User: The target is the probable chemoreceptor glutamine deamidase CheD from Rheinheimera: MVRPVAPPHVIDMFLQPGEWLIADRDCRIRTLLGSCVSFTCWHAAARIGGMTHFLLPAASAAATELAPGRYADSGLSAMLSDLEKLGLKKNQLQVKIFGGACMFSGKIAQTRQIGQQNIAAARQLIVHHGLNCVAEHVGGFHHRNLIFEVWSGQVWLKQVKND

The starting nanobody, numbered sequentially, is: QVQLVEYGGGSVQAGGYLRLSCVASGSSISNFAMGWYRQAPGKERELVASISIDGKTNYADSVKGRFTISRDNAKNTVYLQMNSLKPEDTAVYYCAAYGKRFALIRYWGQGTQVTVSS

Here is the predicted structure of the unmutated complex.
């Protein structure tokens, strides 16, 4: 089996917090994660991928209506619905989760565990949707620069080791 | 929903320069990755240069060092500065915007002809 070759001309897409994005094999999707979490979804046969960047586990119905991508459940559900509209079923996806770092120290870190809450929410949603999660890189204390190469399904990490 | 119009094409001698502009309407380009494509007769349309919303650029090897893509979000315009033009650069040049949620969707301009003579 031969790995997919990178396109000769890559299109860089940047995913902002609270967004999700679906892209084809010419793209790579970059994002920066602290306590936020991303799902990556990859359909190997179509070479189409989706990526979320959610900030919080859950919200009220009103907040969800305004900004569904900011929340784990609604953001993932919206992206999965969009992939379904393209004919791409949940059971055909390779899913990965990233992020959820602790960006605070001391007593603030103990009372503000948003990163860990986001990780827990992501794992629960993996089970709830019956998704094939093939990798995760979560937790810790450092930002993650992610690069999702849609042509291969590979996700590259660059961590900022200290501040 | 975004409409794109290319300007600045024309005929030049080899070694010359042109500056293409792509003026957008209907939406602000500040939220779109943008690209320039070209299509020579009998060939497939190929990506020449792209620029992300945060300013990261990519170029085809055949134009690297000679072409520069830039964006002016205040004027809702993307530029392609083409220096050291070669006859092989002769093509119709198209501006593209990539869909914000669905990057598979491309919004195209109608194209502008660039002709480089020996």

Reply: None of these binders has been made or tested; all structures and binding effects are predictions.

User: The first round is K56→S + G99→T + K100→R. In CDR2, K56 touches target D12 and R30, near the like-charged R28. In CDR3, G99 grazes target M13 and L21, and K100 salt-bridges target E19. How is the bound state affected?

Reply: It is predicted to be greatly destabilised, with no reliable pose. Threonine may restrict a loop shape that glycine allows, but no mutation is isolated. The starting design remains the parent sequence.

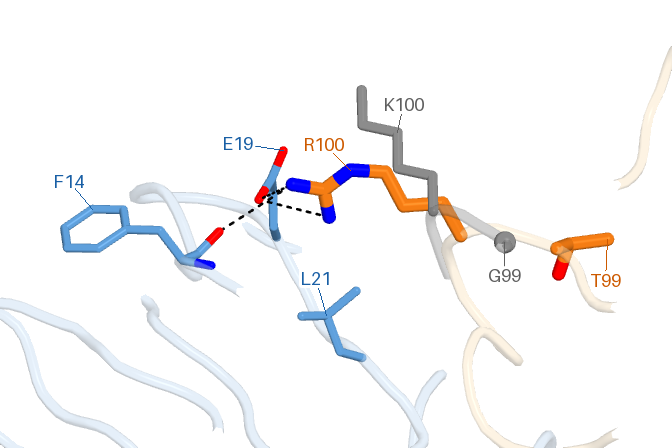
K100→R + G99→T, with old side chains gray, new ones orange, and target F14, E19 and L21 blue. Throughout, dashed lines are the polar contacts of just the one model drawn; a bond that most other predictions lack is treated as absent in the text.

User: Rate Y98→R + K100→R + L104→V, all in CDR3. Y98 rests on target I11 and M13, K100 pairs with target E19, and L104 contacts target I22, A23, D24 and I48.

Reply: Beneficial, by the prediction, and this becomes the parent sequence. R98 salt-bridges target D24 and D26 and touches target I11 and C27. V104 keeps leucine's partners and adds target L86, while R100 only brushes target M13.

The pose shifts: binder A33, S52 and I53 lose contacts, while framework Y37 gains a hydrogen bond to target D26, and A103 a backbone bond to target D24. Placing a positive charge against that acidic loop plausibly helps, though the mutations share the credit.

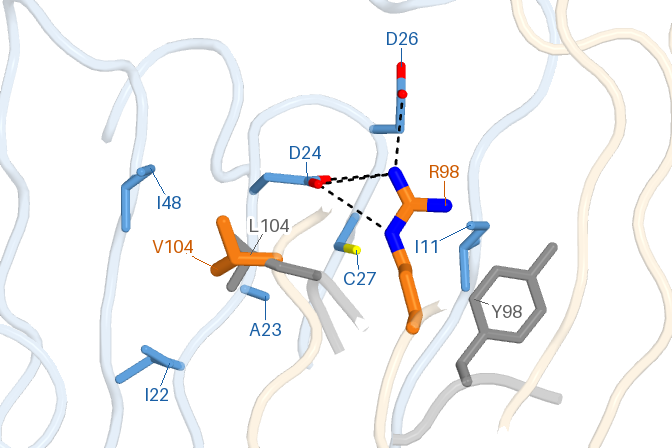
L104→V + Y98→R beside target I11, I22, D24, D26 and I48.

User: Is S50→K + Y59→F + R101→S beneficial, detrimental or neutral? In CDR2, S50 hydrogen-bonds to target H9, which Y59 grazes. In CDR3, R101 touches target L21 and pairs backbones with target I22.

Reply: Strongly detrimental in the prediction, so the parent sequence stays. No dependable pose emerges to show why.

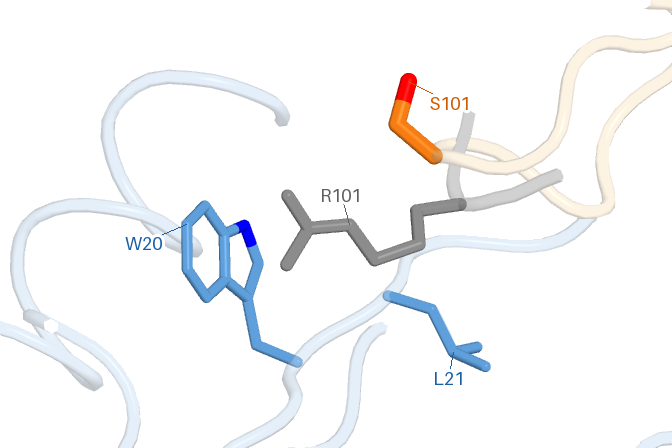
R101→S laid onto the parent's pose, near target W20 and L21.

User: Should I worry about S50→F + F102→A + A103→L? S50 bonds to target H9, and F102 lies against the target helix at D82 and L86. A103 touches target M13 and A23 and pairs backbones with target I22 and D24.

Reply: No, predicted binding is about the same, and the parent sequence is kept. F50 moves to target I11 and A102 to target I22. L103 keeps its backbone bonds and adds target C27, but binder R98 and V104 lose some packing. Gains and losses may cancel.

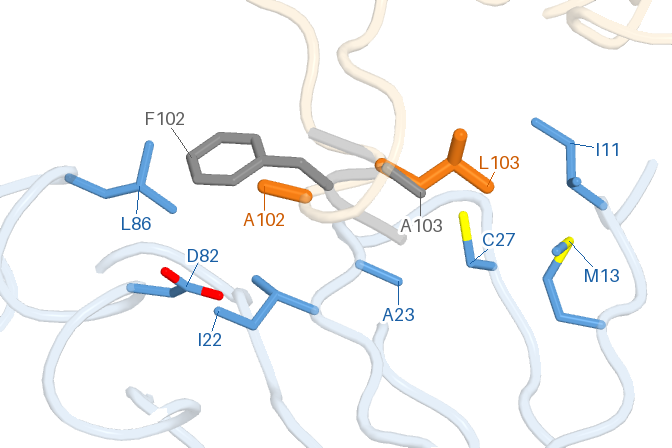
A103→L + F102→A among target M13, I22, C27, D82 and L86.

User: What does A103→W + V104→Y + I105→R do to the bound state? A103 and V104 run along target I22 to D24, V104 also reaches target I48 and L86, and I105 has a backbone bond to target D24.

Reply: The modelled complex is severely destabilised, with no convincing pose, and the mutations are dropped. Two large rings may prevent the close approach that backbone pairing needs.

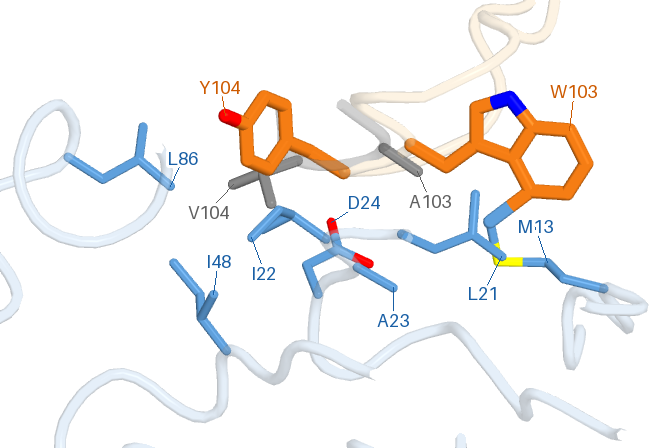
V104→Y + A103→W near target M13, I22, A23, D24 and I48.

User: Rate Y59→H + R98→K + V104→L. Y59 skims target H9, R98 bridges target D24 and D26, and V104 nestles against target I22, I48 and L86.

Reply: Very harmful, as computed, so nothing carries forward. There is no trustworthy pose. Lysine may span two carboxylates less well than arginine's broad guanidinium group, but restoring leucine could also contribute.

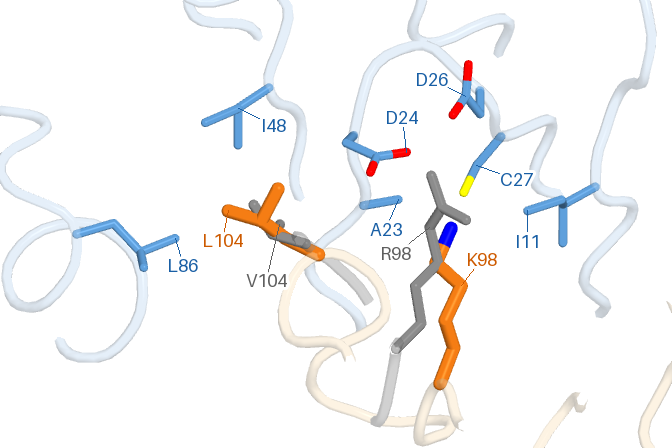
V104→L + R98→K beside target D24, D26, I48 and L86.

User: Choose a label for R101→A + F102→W. R101 contacts target L21 and the I22 backbone; F102 contacts target D82 and L86.

Reply: Detrimental, by a large predicted margin, and the parent sequence stands. W102 adds target I22 and K85 and hydrogen-bonds to target D82. However, A101 loses its backbone bond, and binder V104 and R106 lose target L86. The bulky indole may gain its contacts by displacing its neighbours.

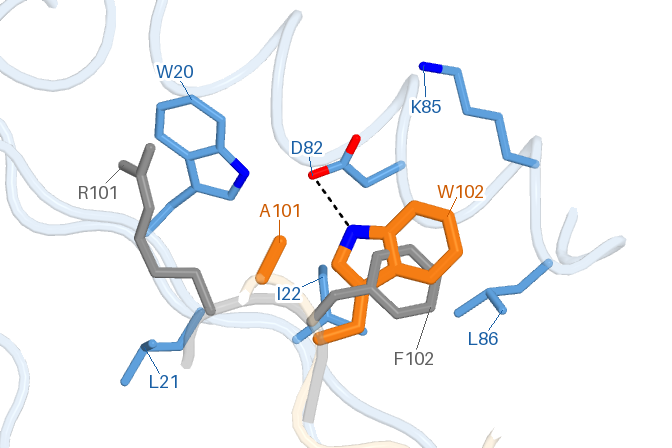
F102→W + R101→A with target I22, D82, K85 and L86.

User: Could Y59→Q + R98→K + V104→M wreck binding? Y59 is at the edge of target H9, R98 pairs with target D24 and D26, and V104 meets target I22, I48 and L86.

Reply: Yes, binding is predicted to worsen sharply, so these are discarded. No reliable pose forms. Lysine at 98 again accompanies a longer residue at 104, so poorer charge pairing and crowding both remain possible.

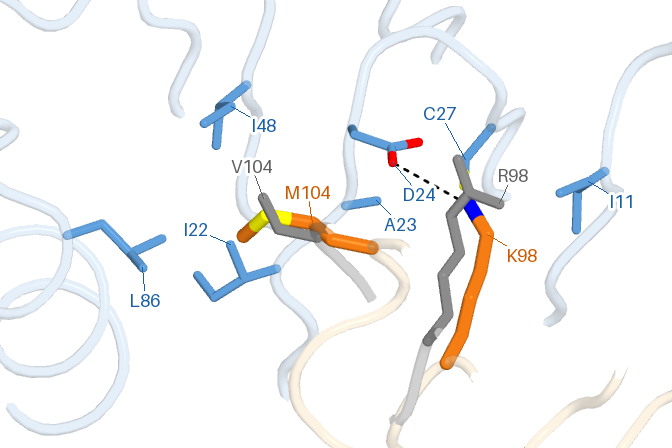
V104→M + R98→K near target I11, D24, I48 and L86.

User: Characterise the bound state after R101→F + A103→G. Both old residues bond to the target's I22 backbone; R101 also touches target L21, and A103 target M13, A23 and D24.

Reply: It is heavily destabilised in the prediction, and the parent sequence holds. With no settled pose, I can only suggest that glycine removes a packing methyl group and loosens the paired backbone.

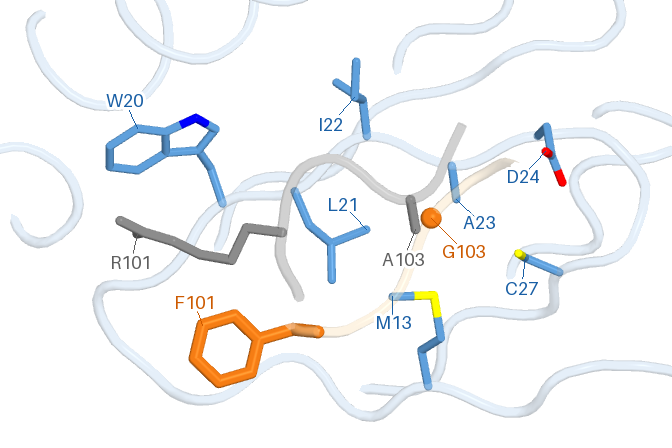
A103→G + R101→F laid onto the parent's pose, beside target M13, L21, I22 and A23.

User: Rate K56→S + F102→I + I105→V. K56 now has no stable partner, F102 leans on target D82 and L86, and I105 makes a backbone bond to target D24.

Reply: Predicted to be beneficial, and this is the new parent sequence. I102 keeps both helix contacts and adds target I22, V105 keeps its bond, and S56 stays free. Framework E44 gains a salt bridge to target R47 and A60 meets target P8, although some CDR3 packing is lost. Isoleucine may fit better between strand and helix, but its effect is not isolated.

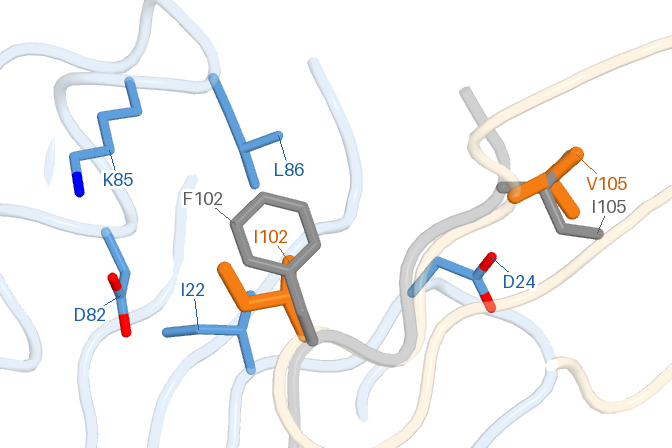
F102→I + I105→V with target I22, D24, D82 and L86.

User: Which label suits S50→I + N58→E + V105→F? S50 hydrogen-bonds to target H9, CDR2's N58 rests against that histidine, and V105 bonds to target D24.

Reply: Strongly detrimental, as modelled, so it is set aside. E58 hydrogen-bonds to target H9, but I50 trades that bond for contact with target I11. F105 loses its backbone bond, and framework packing on target P8 and D26 is reduced. The larger side chains may unseat the binder.

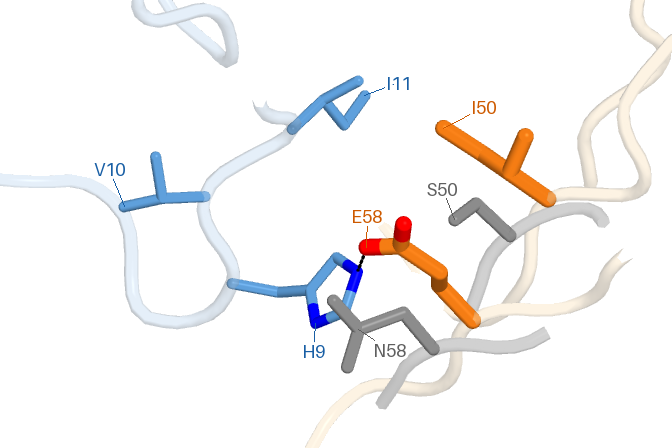
N58→E + S50→I beside target H9, V10 and I11.

User: Is S50→T + N58→V + A103→L cause for concern? S50 and N58 engage target H9, while A103 touches target M13 and A23 between its backbone bonds.

Reply: Yes, binding is expected to weaken, and the parent sequence stays. L103 preserves alanine's contacts, but T50 shifts to target I11 and V58 merely grazes target V10. Binder E44 also loses its salt bridge. Giving up the polar partners of target H9 may contribute.

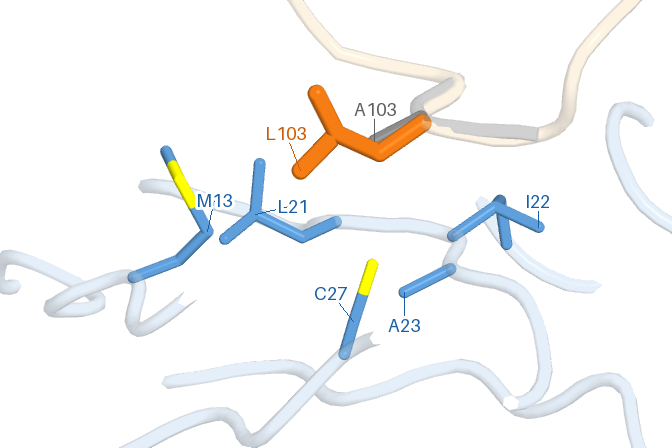
A103→L among target M13, I22, A23 and C27.

User: How does A33→I + Y59→S affect the bound state? CDR1's A33 has no lasting contact, and Y59 brushes target H9.

Reply: It is predicted to be stabilised, and both mutations enter the parent sequence. I33 only skims target I11, as S59 does target H9. Binder S50 gains packing against target I11, while V104 loses target L86. These small changes do not clearly explain the gain.

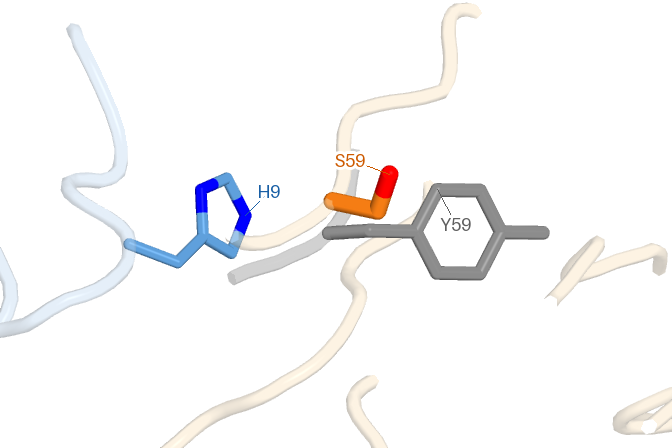
Y59→S next to target H9.

User: Rate the reversions S59→Y + V105→I. S59 grazes target H9, and V105 has its backbone bond to target D24.

Reply: Harmful, by the prediction, so S59 and V105 stay. The contacts are unchanged and offer no explanation.

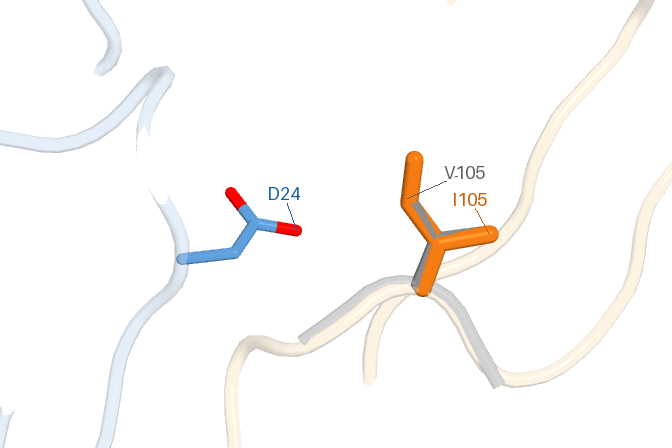
V105→I next to target D24.

User: Label N58→H + R98→N + I102→H. N58 touches target H9, R98 engages target I11, D24 and D26, and I102 sits against target I22 and D82.

Reply: Severely detrimental in the prediction, and not adopted. No credible pose remains. Short, neutral asparagine cannot make arginine's salt bridges, and histidine may suit target I22 poorly, so either could matter.

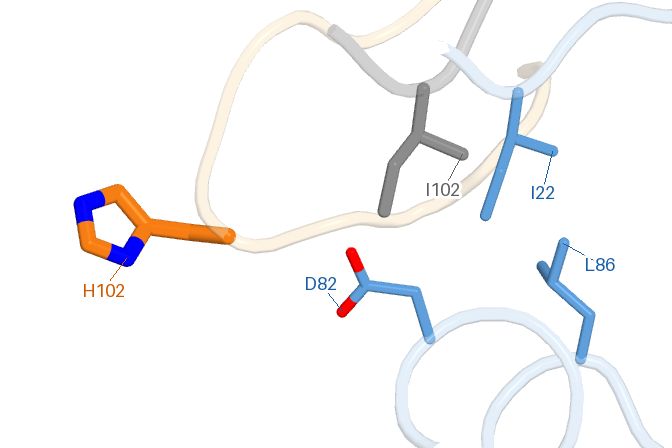
I102→H laid onto the parent's pose, with target I22, D82 and L86.

User: Should I worry about S59→G + R101→G? S59 skims target H9. R101 now touches target W20, salt-bridges target D82 and pairs backbones with target I22.

Reply: No, predicted binding is essentially unchanged, and the parent sequence is retained. G59 has no steady contact, while G101 keeps just the backbone bond. That suggests the backbone matters more than the side chain at 101.

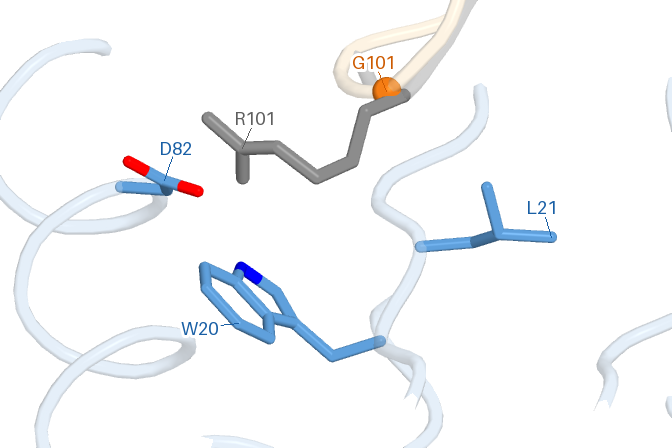
R101→G near target W20, L21 and D82.

User: What happens to the bound state with S50→N + R98→K + V104→Y? S50 contacts target H9 and I11, R98 bridges target D24 and D26, and V104 meets target A23, D24 and I48.

Reply: It is computed to be far less stable, without a dependable pose, so the parent sequence stands. Lysine's geometry or tyrosine's bulk could be responsible; again, they change together.

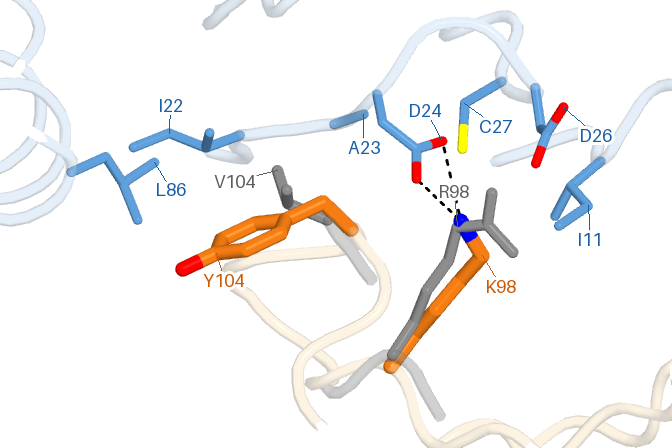
V104→Y + R98→K beside target I11, A23, D24 and D26.

User: Rate I33→V + N58→D. I33 lightly touches target I11, and N58 rests on target H9.

Reply: Neutral, as predicted, and the parent sequence is kept. Both replacements preserve those contacts, probably because they resemble the originals in shape, though binder S50 loses packing against target H9.

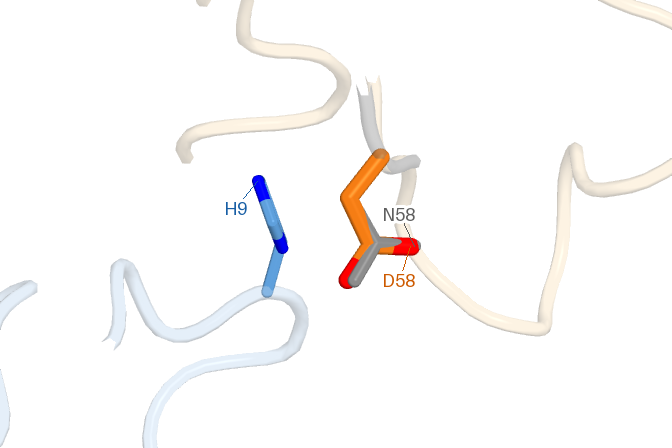
N58→D next to target H9.

User: Which design is best overall, and what does this target want?

Reply: The best is the parent sequence from round 13: QVQLVEYGGGSVQAGGYLRLSCVASGSSISNFIMGWYRQAPGKERELVASISIDGSTNSADSVKGRFTISRDNAKNTVYLQMNSLKPEDTAVYYCAARGRRIAVVRYWGQGTQVTVSS

It carries A33→I + K56→S + Y59→S + Y98→R + K100→R + F102→I + L104→V + I105→V. It is predicted to bind far better than the start, with a confidently modelled interface.

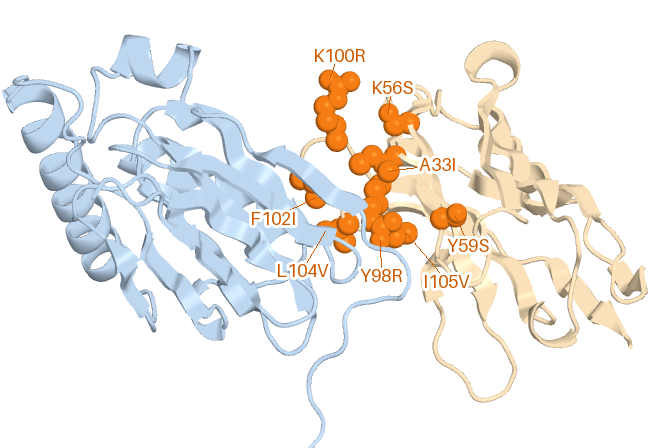
The final complex, with the target pale blue, the binder pale orange and side chains that differ from the start as orange spheres.

The predictions favour a CDR3 whose backbone at 101, 103 and 105 hydrogen-bonds along target I22 and D24. Around it, they favour arginine at 98 for target D24 and D26, isoleucine at 102 between target I22 and D82, alanine at 103 against target M13 and A23, and valine at 104 beside target I48. The side chain at 101 appears dispensable.

Outside CDR3, they favour small polar residues at binder 50 and 58 against target H9. The framework contributes too: Y37 bonds to target D26, L47 covers target H9, I11 and D26, and E46 and A60 meet target P8. Binder S59 and V105 are jointly preferred to tyrosine and isoleucine, for reasons the contacts leave unclear.

The predictions disfavour replacing binder R98, enlarging V104, or introducing bulkier aromatics at 102 to 105. These lessons come from combined mutations, so each single-position preference is an inference.